How does an antibody grip a surface where greasy side chains sit among charged ones? This site on the cystatin fetuin-A-type domain of antihemorrhagic factor jMSF, from Gloydius blomhoffii, mixes aromatic rings and valines with acids and arginines across helix, strands and loops.

The target sequence: VRGDLECDDREAKEWADQAVRYINEHKLHEYKQALNVIKNIVVVPWNGDLVAVFLKLNLLETECHVLDPTPVEKCTIRPQQNHAVEMDCDAKIMFDVETFKQDVFVKCH

The starting antibody Fv: VH: QVQLQESGPGLVKPSQTLSLTCSFSGFSLDENGQLVGWIRQPSGKGLEWLAHIAYDDDKVYNPSLKSRLTISKDTSKNQVSLKITSVTAADTAVYFCARGNTLVDLLGSWGQGTLVTVSS VL: DIQMTQSTSSLSASVGDRVTITCRASQSIKDNLNWYQQKPGKAVKLLIYWATVLLSGVPSRFSGSGSGTDYTLTISSLQQEDFATYFCQQTRSEHWTFGQGTKLEIK

Backbone model:
């Protein structure tokens, strides 16, 4: 377990962005989701070549439909009664250090 | 099978621009997380990272050399290029390219290197 | 910038010896440290990432340790094929830096 990785570290954002990319590319929701807060991250070297990354994320719904080619970074955050539409998700990324391939598993609430 | 091969001019005169090409196979620089970096090694000395370019065209340069460096990619040809302007004898080195990843920040596969000599 | 120092530039050892190579960072790098092996005529090989994690295919006689600013690479029983130059590299900052290298020579 990497014990000194913080949610606000550059590395944590890189992993979280992978999960968000997966969510949007696989059209798990009707509208694209943007990263708001990384609530938790745990990085575990599973074996020499495999790394498991566990994330708890808070996401904000955007106004871009998932089929819209607009990058999520340029999408307007959807307002609802003076606040954004939020969603919490748990994600697991299995990353292979030799091939750089990854498998992403996501459950949103 | 990942392979990378550097090519360059061998000999360059002072003040000219050094152009290097990394040709690779076994991966595409379009794939998420991929990067290619350039590293050099003067004779009998250590390794110096120069620059890298990622799948999303993000580029990072060694700040001591940034004004002289330009990195670019041609993903259709599986090539990455590095240019170094206004070369001097201090730029004489073996130049390596290497495949890395933005998520773990490592250089997993390296080319064999190409020697560039800066001489009159 | 973060400077990486390998205080020993050359080390002589015999087959079977336990060898330790050290690497010091100018500030904490939070285990964002890789070890590489360089042999003449061969591509540079990544051995260890995140200070301690061995890639598969790297012999178990290699190990990494340390934290903060001080890191070590250990070869528990030196083999003929281990004579090479070893470099550490930090990736804590976006501007990567390598140590100067430690050349391991046959005694």
């Amino acid at each position: 377990v990497r014990g000194d990785l913080e949610c606000d570290d550059r590395e944590a954002k890189e992993w979280a962005d992978q999960a968000v990319r997966y969510i949007n590319e696989h059209k798990l929701h009707e509208y694209k989701q943007a990263l708001n807060v990384i609530k938790n991250i745990v990085v575990v070297p599973w074996n020499g070549d495999l790394v498991a990354v566990f994330l708890k994320l808070n996401l904000l719904e955007t106004e871009c439909h998932v089929l819209d080619p607009t990058p999520v970074e340029k999408c307007t955050i959807r307002p609802q009664q003076n606040h954004a539409v939020e969603m919490d998700c748990d994600a697991k990324i299995m990353f292979d250090v030799e091939t750089f391939k990854q498998d992403v598993f996501v459950k949103c609430h | 099978q990942v392979q990378l091969q550097e090519s360059g001019p061998g000999l360059v005169k002072p003040s000219q621009t050094l152009s290097l090409t990394c040709s690779f196979s076994g991966f595409s620089l379009d794939e998420n997380g991929q990067l290619v970096g350039w590293i050099r090694q003067p004779s009998g000395k250590g390794l110096e990272w120069l620059a890298h370019i990622a799948y999303d065209d993000d580029k990072v340069y060694n700040p001591s050399l940034k004004s002289r460096l330009t990195i670019s990619k041609d993903t259709s040809k599986n090539q990455v290029s590095l240019k170094i302007t206004s070369v001097t004898a201090a730029d004489t080195a073996v130049y390596f390219c290497a495949r890395g990843n933005t998520l773990v920040d490592l250089l997993g596969s390296w080319g064999q290197g190409t020697l560039v000599t800066v001489s009159s | 910038d973060i400077q990486m120092t390998q205080s020993t530039s050359s080390l002589s050892a015999s087959v079977g010896d336990r060898v330790t190579i050290t690497c010091r960072a100018s500030q904490s790098i939070k285990d964002n440290l890789n070890w590489y092996q360089q042999k003449p005529g061969k591509a540079v090989k990544l051995l260890i990432y995140w200070a301690t994690v061995l890639l598969s295919g790297v012999p178990s006689r290699f190990s990494g340790s340390g934290s903060g600013t001080d890191y070590t690479l250990t070869i528990s029983s030196l083999q003929q094929e281990d004579f090479a130059t070893y470099f550490c590299q930090q990736t804590r900052s976006e501007h990567w830096t390598f140590g100067q290298g430690t050349k391991l020579e046959i005694k």

All structures and outcomes in this ranked series of variants are computed, with each verdict coming from a model's score for the predicted interface rather than an experiment. HC and LC mark the antibody's heavy and light chains, and numbering is sequential along each chain. Each design is compared with its parent, the best so far, and its mutations carry forward only if it ranks higher.

## HC 105 and LC 30

What does HC D105P + LC K30R do? It slightly underperforms in silico. Proline in CDR-H3 gives up a salt bridge to target R10. The new CDR-L1 arginine pairs with target D9, but LC R92 loses that same partner, so this may be only an exchange.

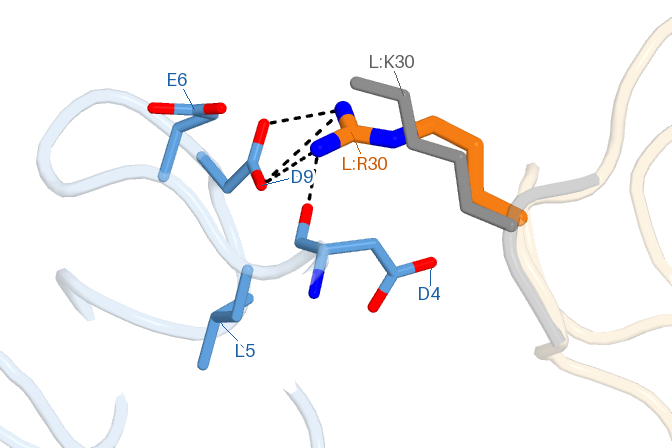
LC K30R near target D4, E6 and D9, with the old side chain gray, the new one orange and target residues blue. Here and below, any dashes link polar atoms that lie close in one sampled model; the discussion ignores those that don't recur across predictions.

## HC 103 and LC 30

How does HC L103R + LC K30R fare? It is predicted to bind worse. HC R103 keeps leucine's packing against target E14, W15 and Q18, trading contact with F95 for a hydrogen bond to Q102. LC R30 forms salt bridges with target D4 and E6. Hydrogen bonds elsewhere come and go, and the contacts offer no clear explanation.

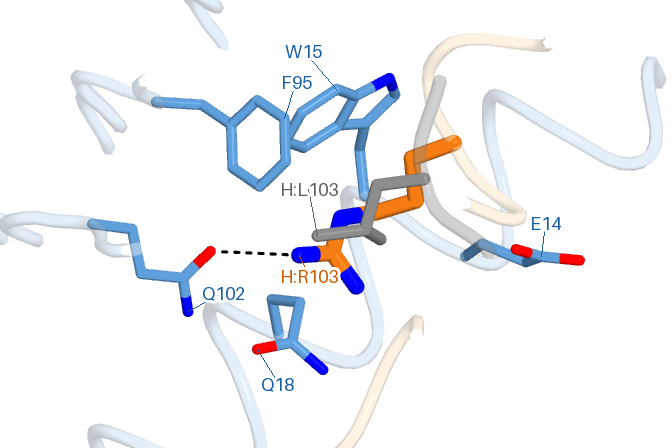
HC L103R beside target E14, W15, Q18, F95 and Q102.

## LC 49 and 54

What about LC Y49L + LC L54Q? The pair is slightly inferior by the score. The framework tyrosine lies against target V51 and V97 and hydrogen-bonds to the G48 backbone. Leucine, lacking both ring and hydroxyl, only grazes target V97. That probably matters more than losing LC L54's marginal contact.

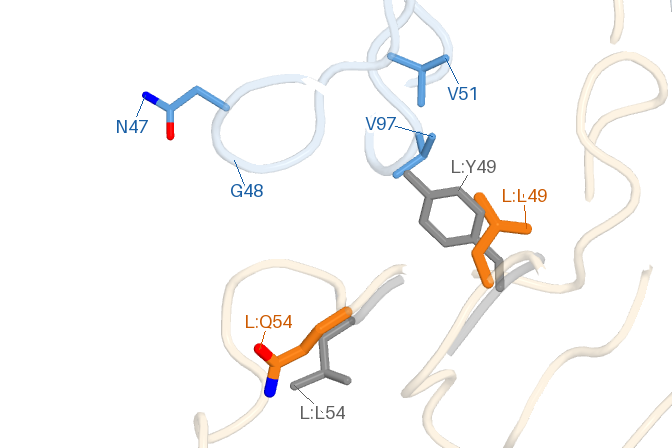
LC Y49L + LC L54Q with target N47, G48, V51 and V97.

## HC 32 and LC 55

Where does HC N32Y + LC L55R rank? It underperforms the parent in silico. The tyrosine preserves hydrogen bonds to target Q18 and R21, while the arginine swaps packing on target V97 for a salt bridge to E98. Meanwhile, HC L103 loses target Q18 and HC V104 loses target W15, so reduced packing may outweigh the new charge pair.

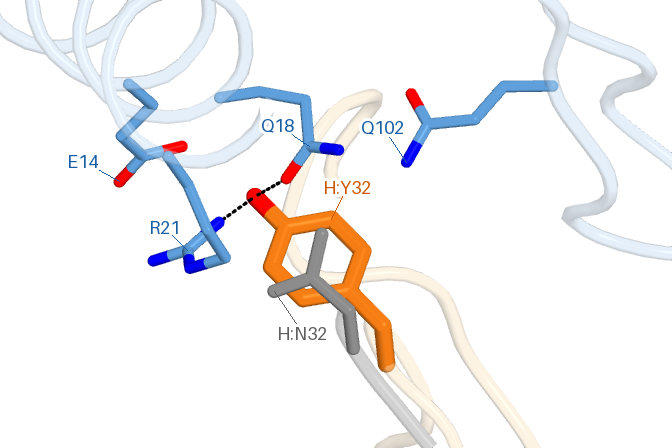
HC N32Y near target Q18 and R21.

## HC 99 and LC 56

What follows from HC R99H + LC S56K? The combination is predicted to be harmful. Histidine still rests against target F100 but lacks arginine's hydrogen bond to the target T99 backbone. In CDR-L2, lysine keeps the backbone bond to target D49 and loses the one from serine's hydroxyl. Either loss could contribute.

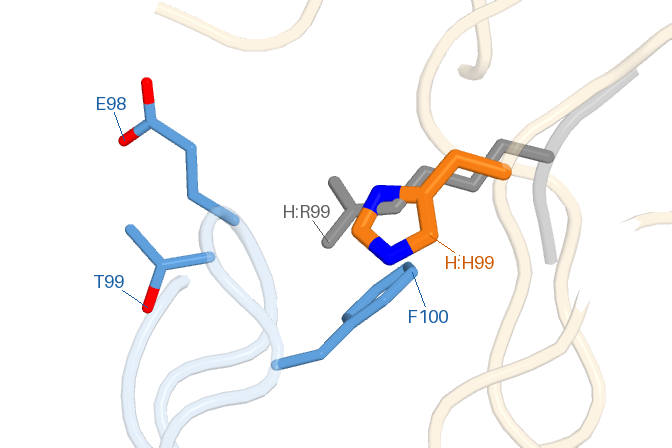
HC R99H beside target E98, T99 and F100.

## HC 32 and 55, LC 54 and 92

How does HC N32D + HC Y55Q + LC L54Y + LC R92H compare? It is inferior by the score. Both HC positions lose hydrogen bonds to target R21, and the new aspartate sits near target E25, where repulsion is plausible. LC H92 replaces a salt bridge to target D9 with a backbone bond to R10, while LC Y54 stays peripheral.

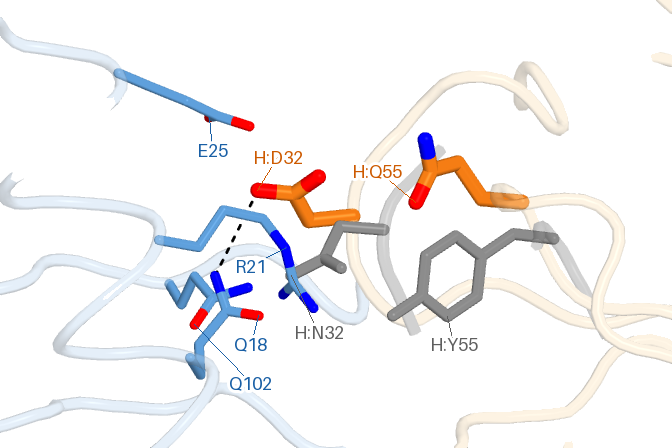
HC N32D + HC Y55Q with target Q18, R21 and E25.

## HC 99 and 101

What happens with HC R99M + HC N101I? Predicted binding is far worse. In the parent, both residues pack against target F100, with the arginine also bonding to the target backbone and the asparagine touching target F95. Both replacements are nonpolar, but the model cannot place this design reliably, so the cause remains uncertain.

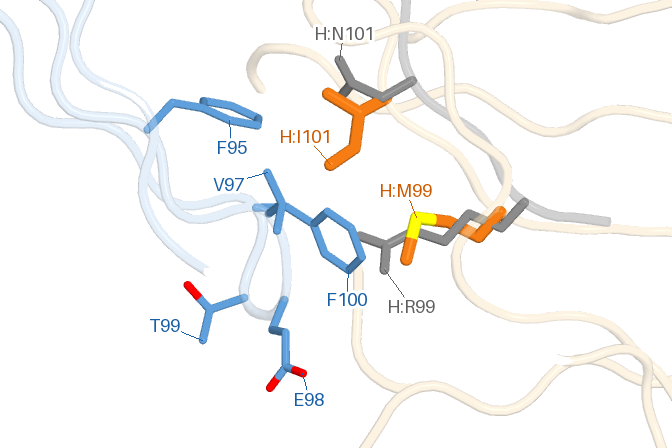
HC R99M + HC N101I with target F95, T99 and F100.

## HC 105 and LC 30 revisited

Does HC D105F + LC K30R change the ranking? It underperforms in silico, so the parent stays. Phenylalanine merely brushes target R10, the aspartate's salt-bridge partner. LC R30 pairs with target D4 and D9 as LC R92 loses its bridge. Both designs pairing LC K30R with an uncharged HC 105 fall behind, suggesting that the acid is useful despite nearby target E11.

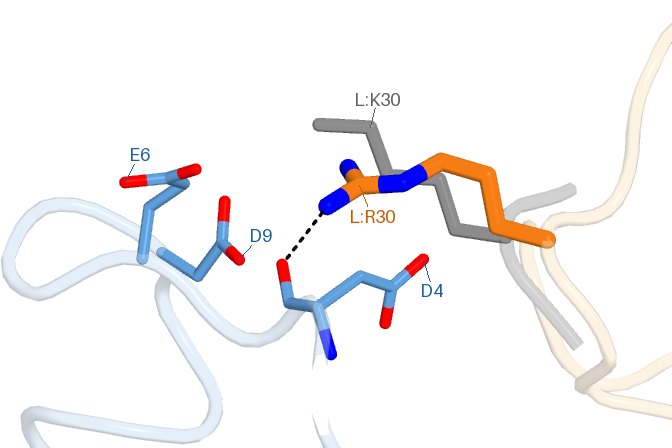
LC K30R near target D4, E6 and D9.

## HC 32 and 103

What is the effect of HC N32D + HC L103G? This design is predicted to bind worse. The aspartate gains a salt bridge to target R21, but glycine has no side chain to replace leucine's packing against target E14, W15, Q18 and F95. Leaving that surface uncovered is the likely cost.

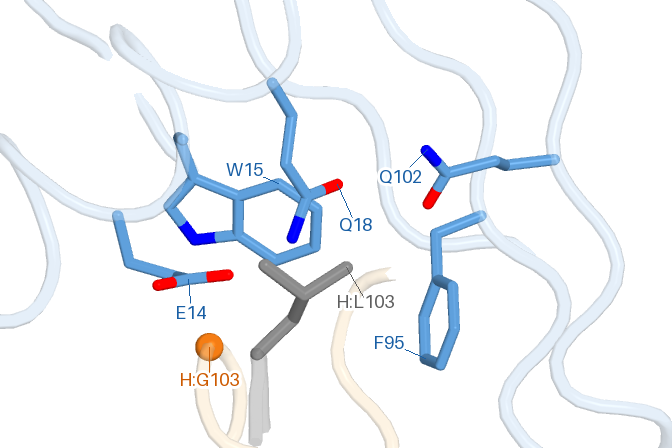
HC L103G beside target E14, W15, Q18 and F95.

## Aromatics in CDR-H3 and CDR-L3

How about HC T102H + HC V104W + HC D105W + LC T91Y? The set is far inferior by the score. It replaces a valine nestled against target W15 and F95, the aspartate paired with target R10, and two lightly contacting threonines. The larger rings may crowd the site, but there is no trustworthy modelled complex to confirm it.

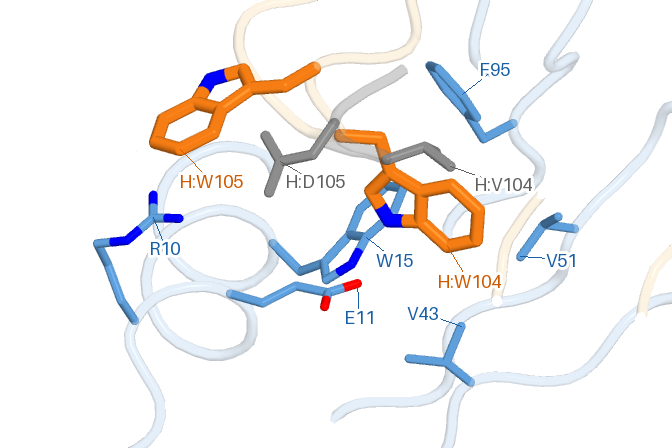
HC V104W + HC D105W with target R10, E11, W15 and F95.

## HC 99 and 106

What comes of HC R99T + HC L106M? Together they are predicted to be harmful. The short threonine loses the bond to the target T99 backbone and hardly reaches F100, while methionine packs on target V97 instead of F100. Both mutations thus withdraw from the same ring, which may explain the decline.

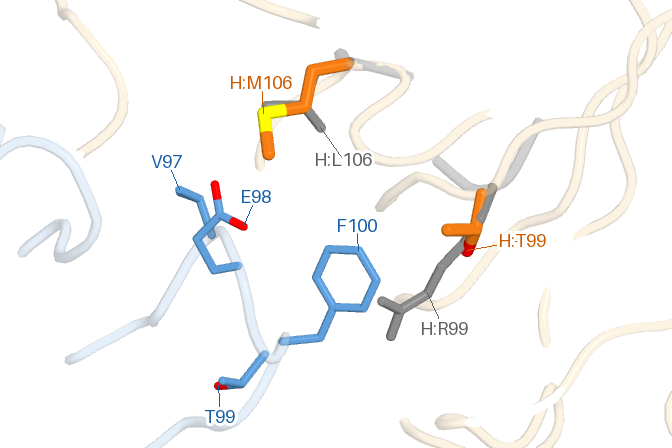
HC R99T + HC L106M near target V97, T99 and F100.

## HC 103 and 108

Where does HC L103R + HC G108R land? It outperforms in silico and becomes the parent. Where glycine makes no lasting contact, HC R108 pairs with target E98 and packs against F100. HC R103 retains packing on target W15, Q18 and F95 and adds a hydrogen bond to Q102. Arginine's long stem and charged tip plausibly suit such mixed surfaces, though neither mutation is tested alone.

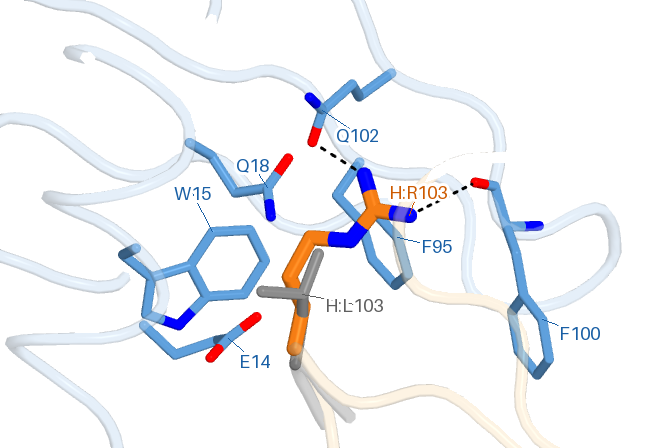
HC L103R beside target W15, Q18, F95 and Q102.

## HC 32, 34 and 101, LC 30

What does HC N32P + HC Q34E + HC N101H + LC K30R bring? It is predicted to bind better, and all four mutations carry forward. Proline stays against target R21 but drops a bond to Q18. Histidine keeps the packing on target F95 and F100, and HC E34 remains marginal. The salt bridge from LC 30 moves from target E6 to D4, whose backbone it also binds, and the HC T102 backbone gains a bond to target R10. No single mutation can take the credit.

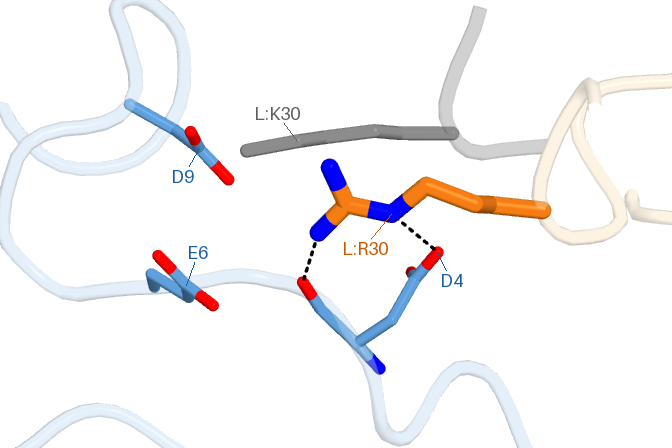
LC K30R with target D4, E6 and D9.

## HC 107 and LC 52

Does HC L107Y + LC T52S matter? It is predicted to be slightly helpful and becomes the parent. HC 107 has no persistent target contact before or after, and the serine only skims target V1. LC Y49 regains its bond to the target G48 backbone while LC L55 leaves target V97, so any benefit may be indirect.

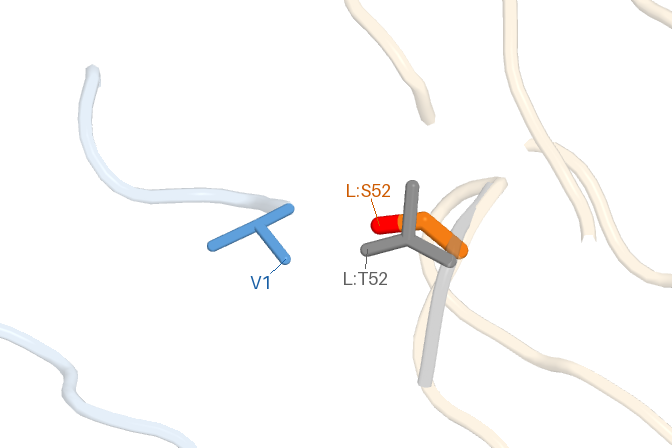
LC T52S near target V1.

## HC 34 and 102, LC 52 and 54

How does HC E34Y + HC T102Y + LC S52Y + LC L54S perform? It is inferior by the score. HC Y34 packs on target F100 and bonds to the T99 backbone, LC Y52 bonds to the target V1 backbone, and LC S54 stays marginal. However, HC 102 loses its hydrogen bond to target E14, and HC R99, LC R30 and LC D31 lose existing bonds to the target backbone. The new contacts may not repay those losses.

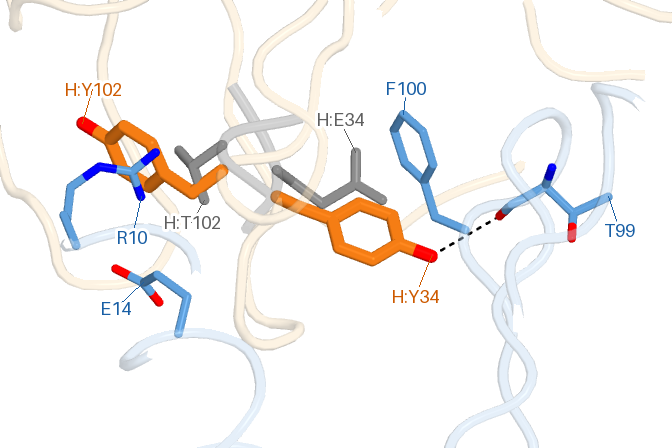
HC E34Y + HC T102Y with target R10, E14, T99 and F100.

## What the target wants

The best design overall carries HC N32P + Q34E + N101H + L103R + L107Y + G108R and LC K30R + T52S. Its interface is confidently modelled, and it is predicted to bind far better than the start.

Its sequence: VH: QVQLQESGPGLVKPSQTLSLTCSFSGFSLDEPGELVGWIRQPSGKGLEWLAHIAYDDDKVYNPSLKSRLTISKDTSKNQVSLKITSVTAADTAVYFCARGHTRVDLYRSWGQGTLVTVSS VL: DIQMTQSTSSLSASVGDRVTITCRASQSIRDNLNWYQQKPGKAVKLLIYWASVLLSGVPSRFSGSGSGTDYTLTISSLQQEDFATYFCQQTRSEHWTFGQGTKLEIK

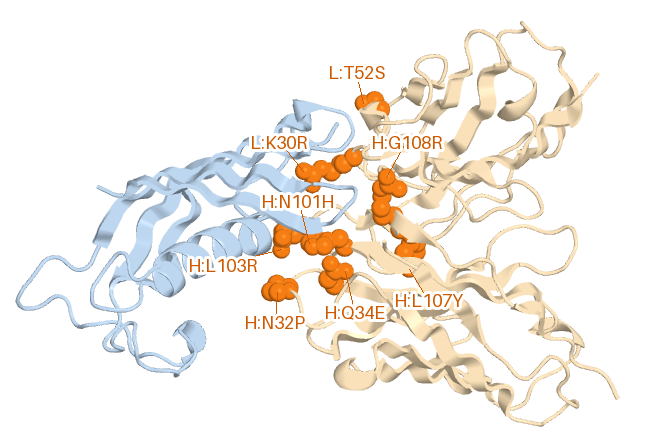
The whole final complex, with the target pale blue, the binder pale orange and side chains that differ from the start as orange spheres.

The predictions favor a CDR-H3 that covers the target's aromatic rings while bonding to their polar neighbors. That means long arginines at HC 99, 103 and 108, a compact polar residue such as histidine at HC 101, and modest aliphatic side chains at HC 104 and 106. Threonine at HC 102 and an acid at HC 105 engage target E14 and R10.

On the light chain, the favored design sets aromatic LC Y49 and W50 against the target's valines, serine at LC 56 beside target D49, and a positive charge at LC 30 toward target D4 and D9.

Because mutations come in groups, these preferences are inferences. The predictions argue against shortening HC 99, stripping HC 103 of its side chain, removing the HC 105 acid, or filling the middle of CDR-H3 with several bulky rings.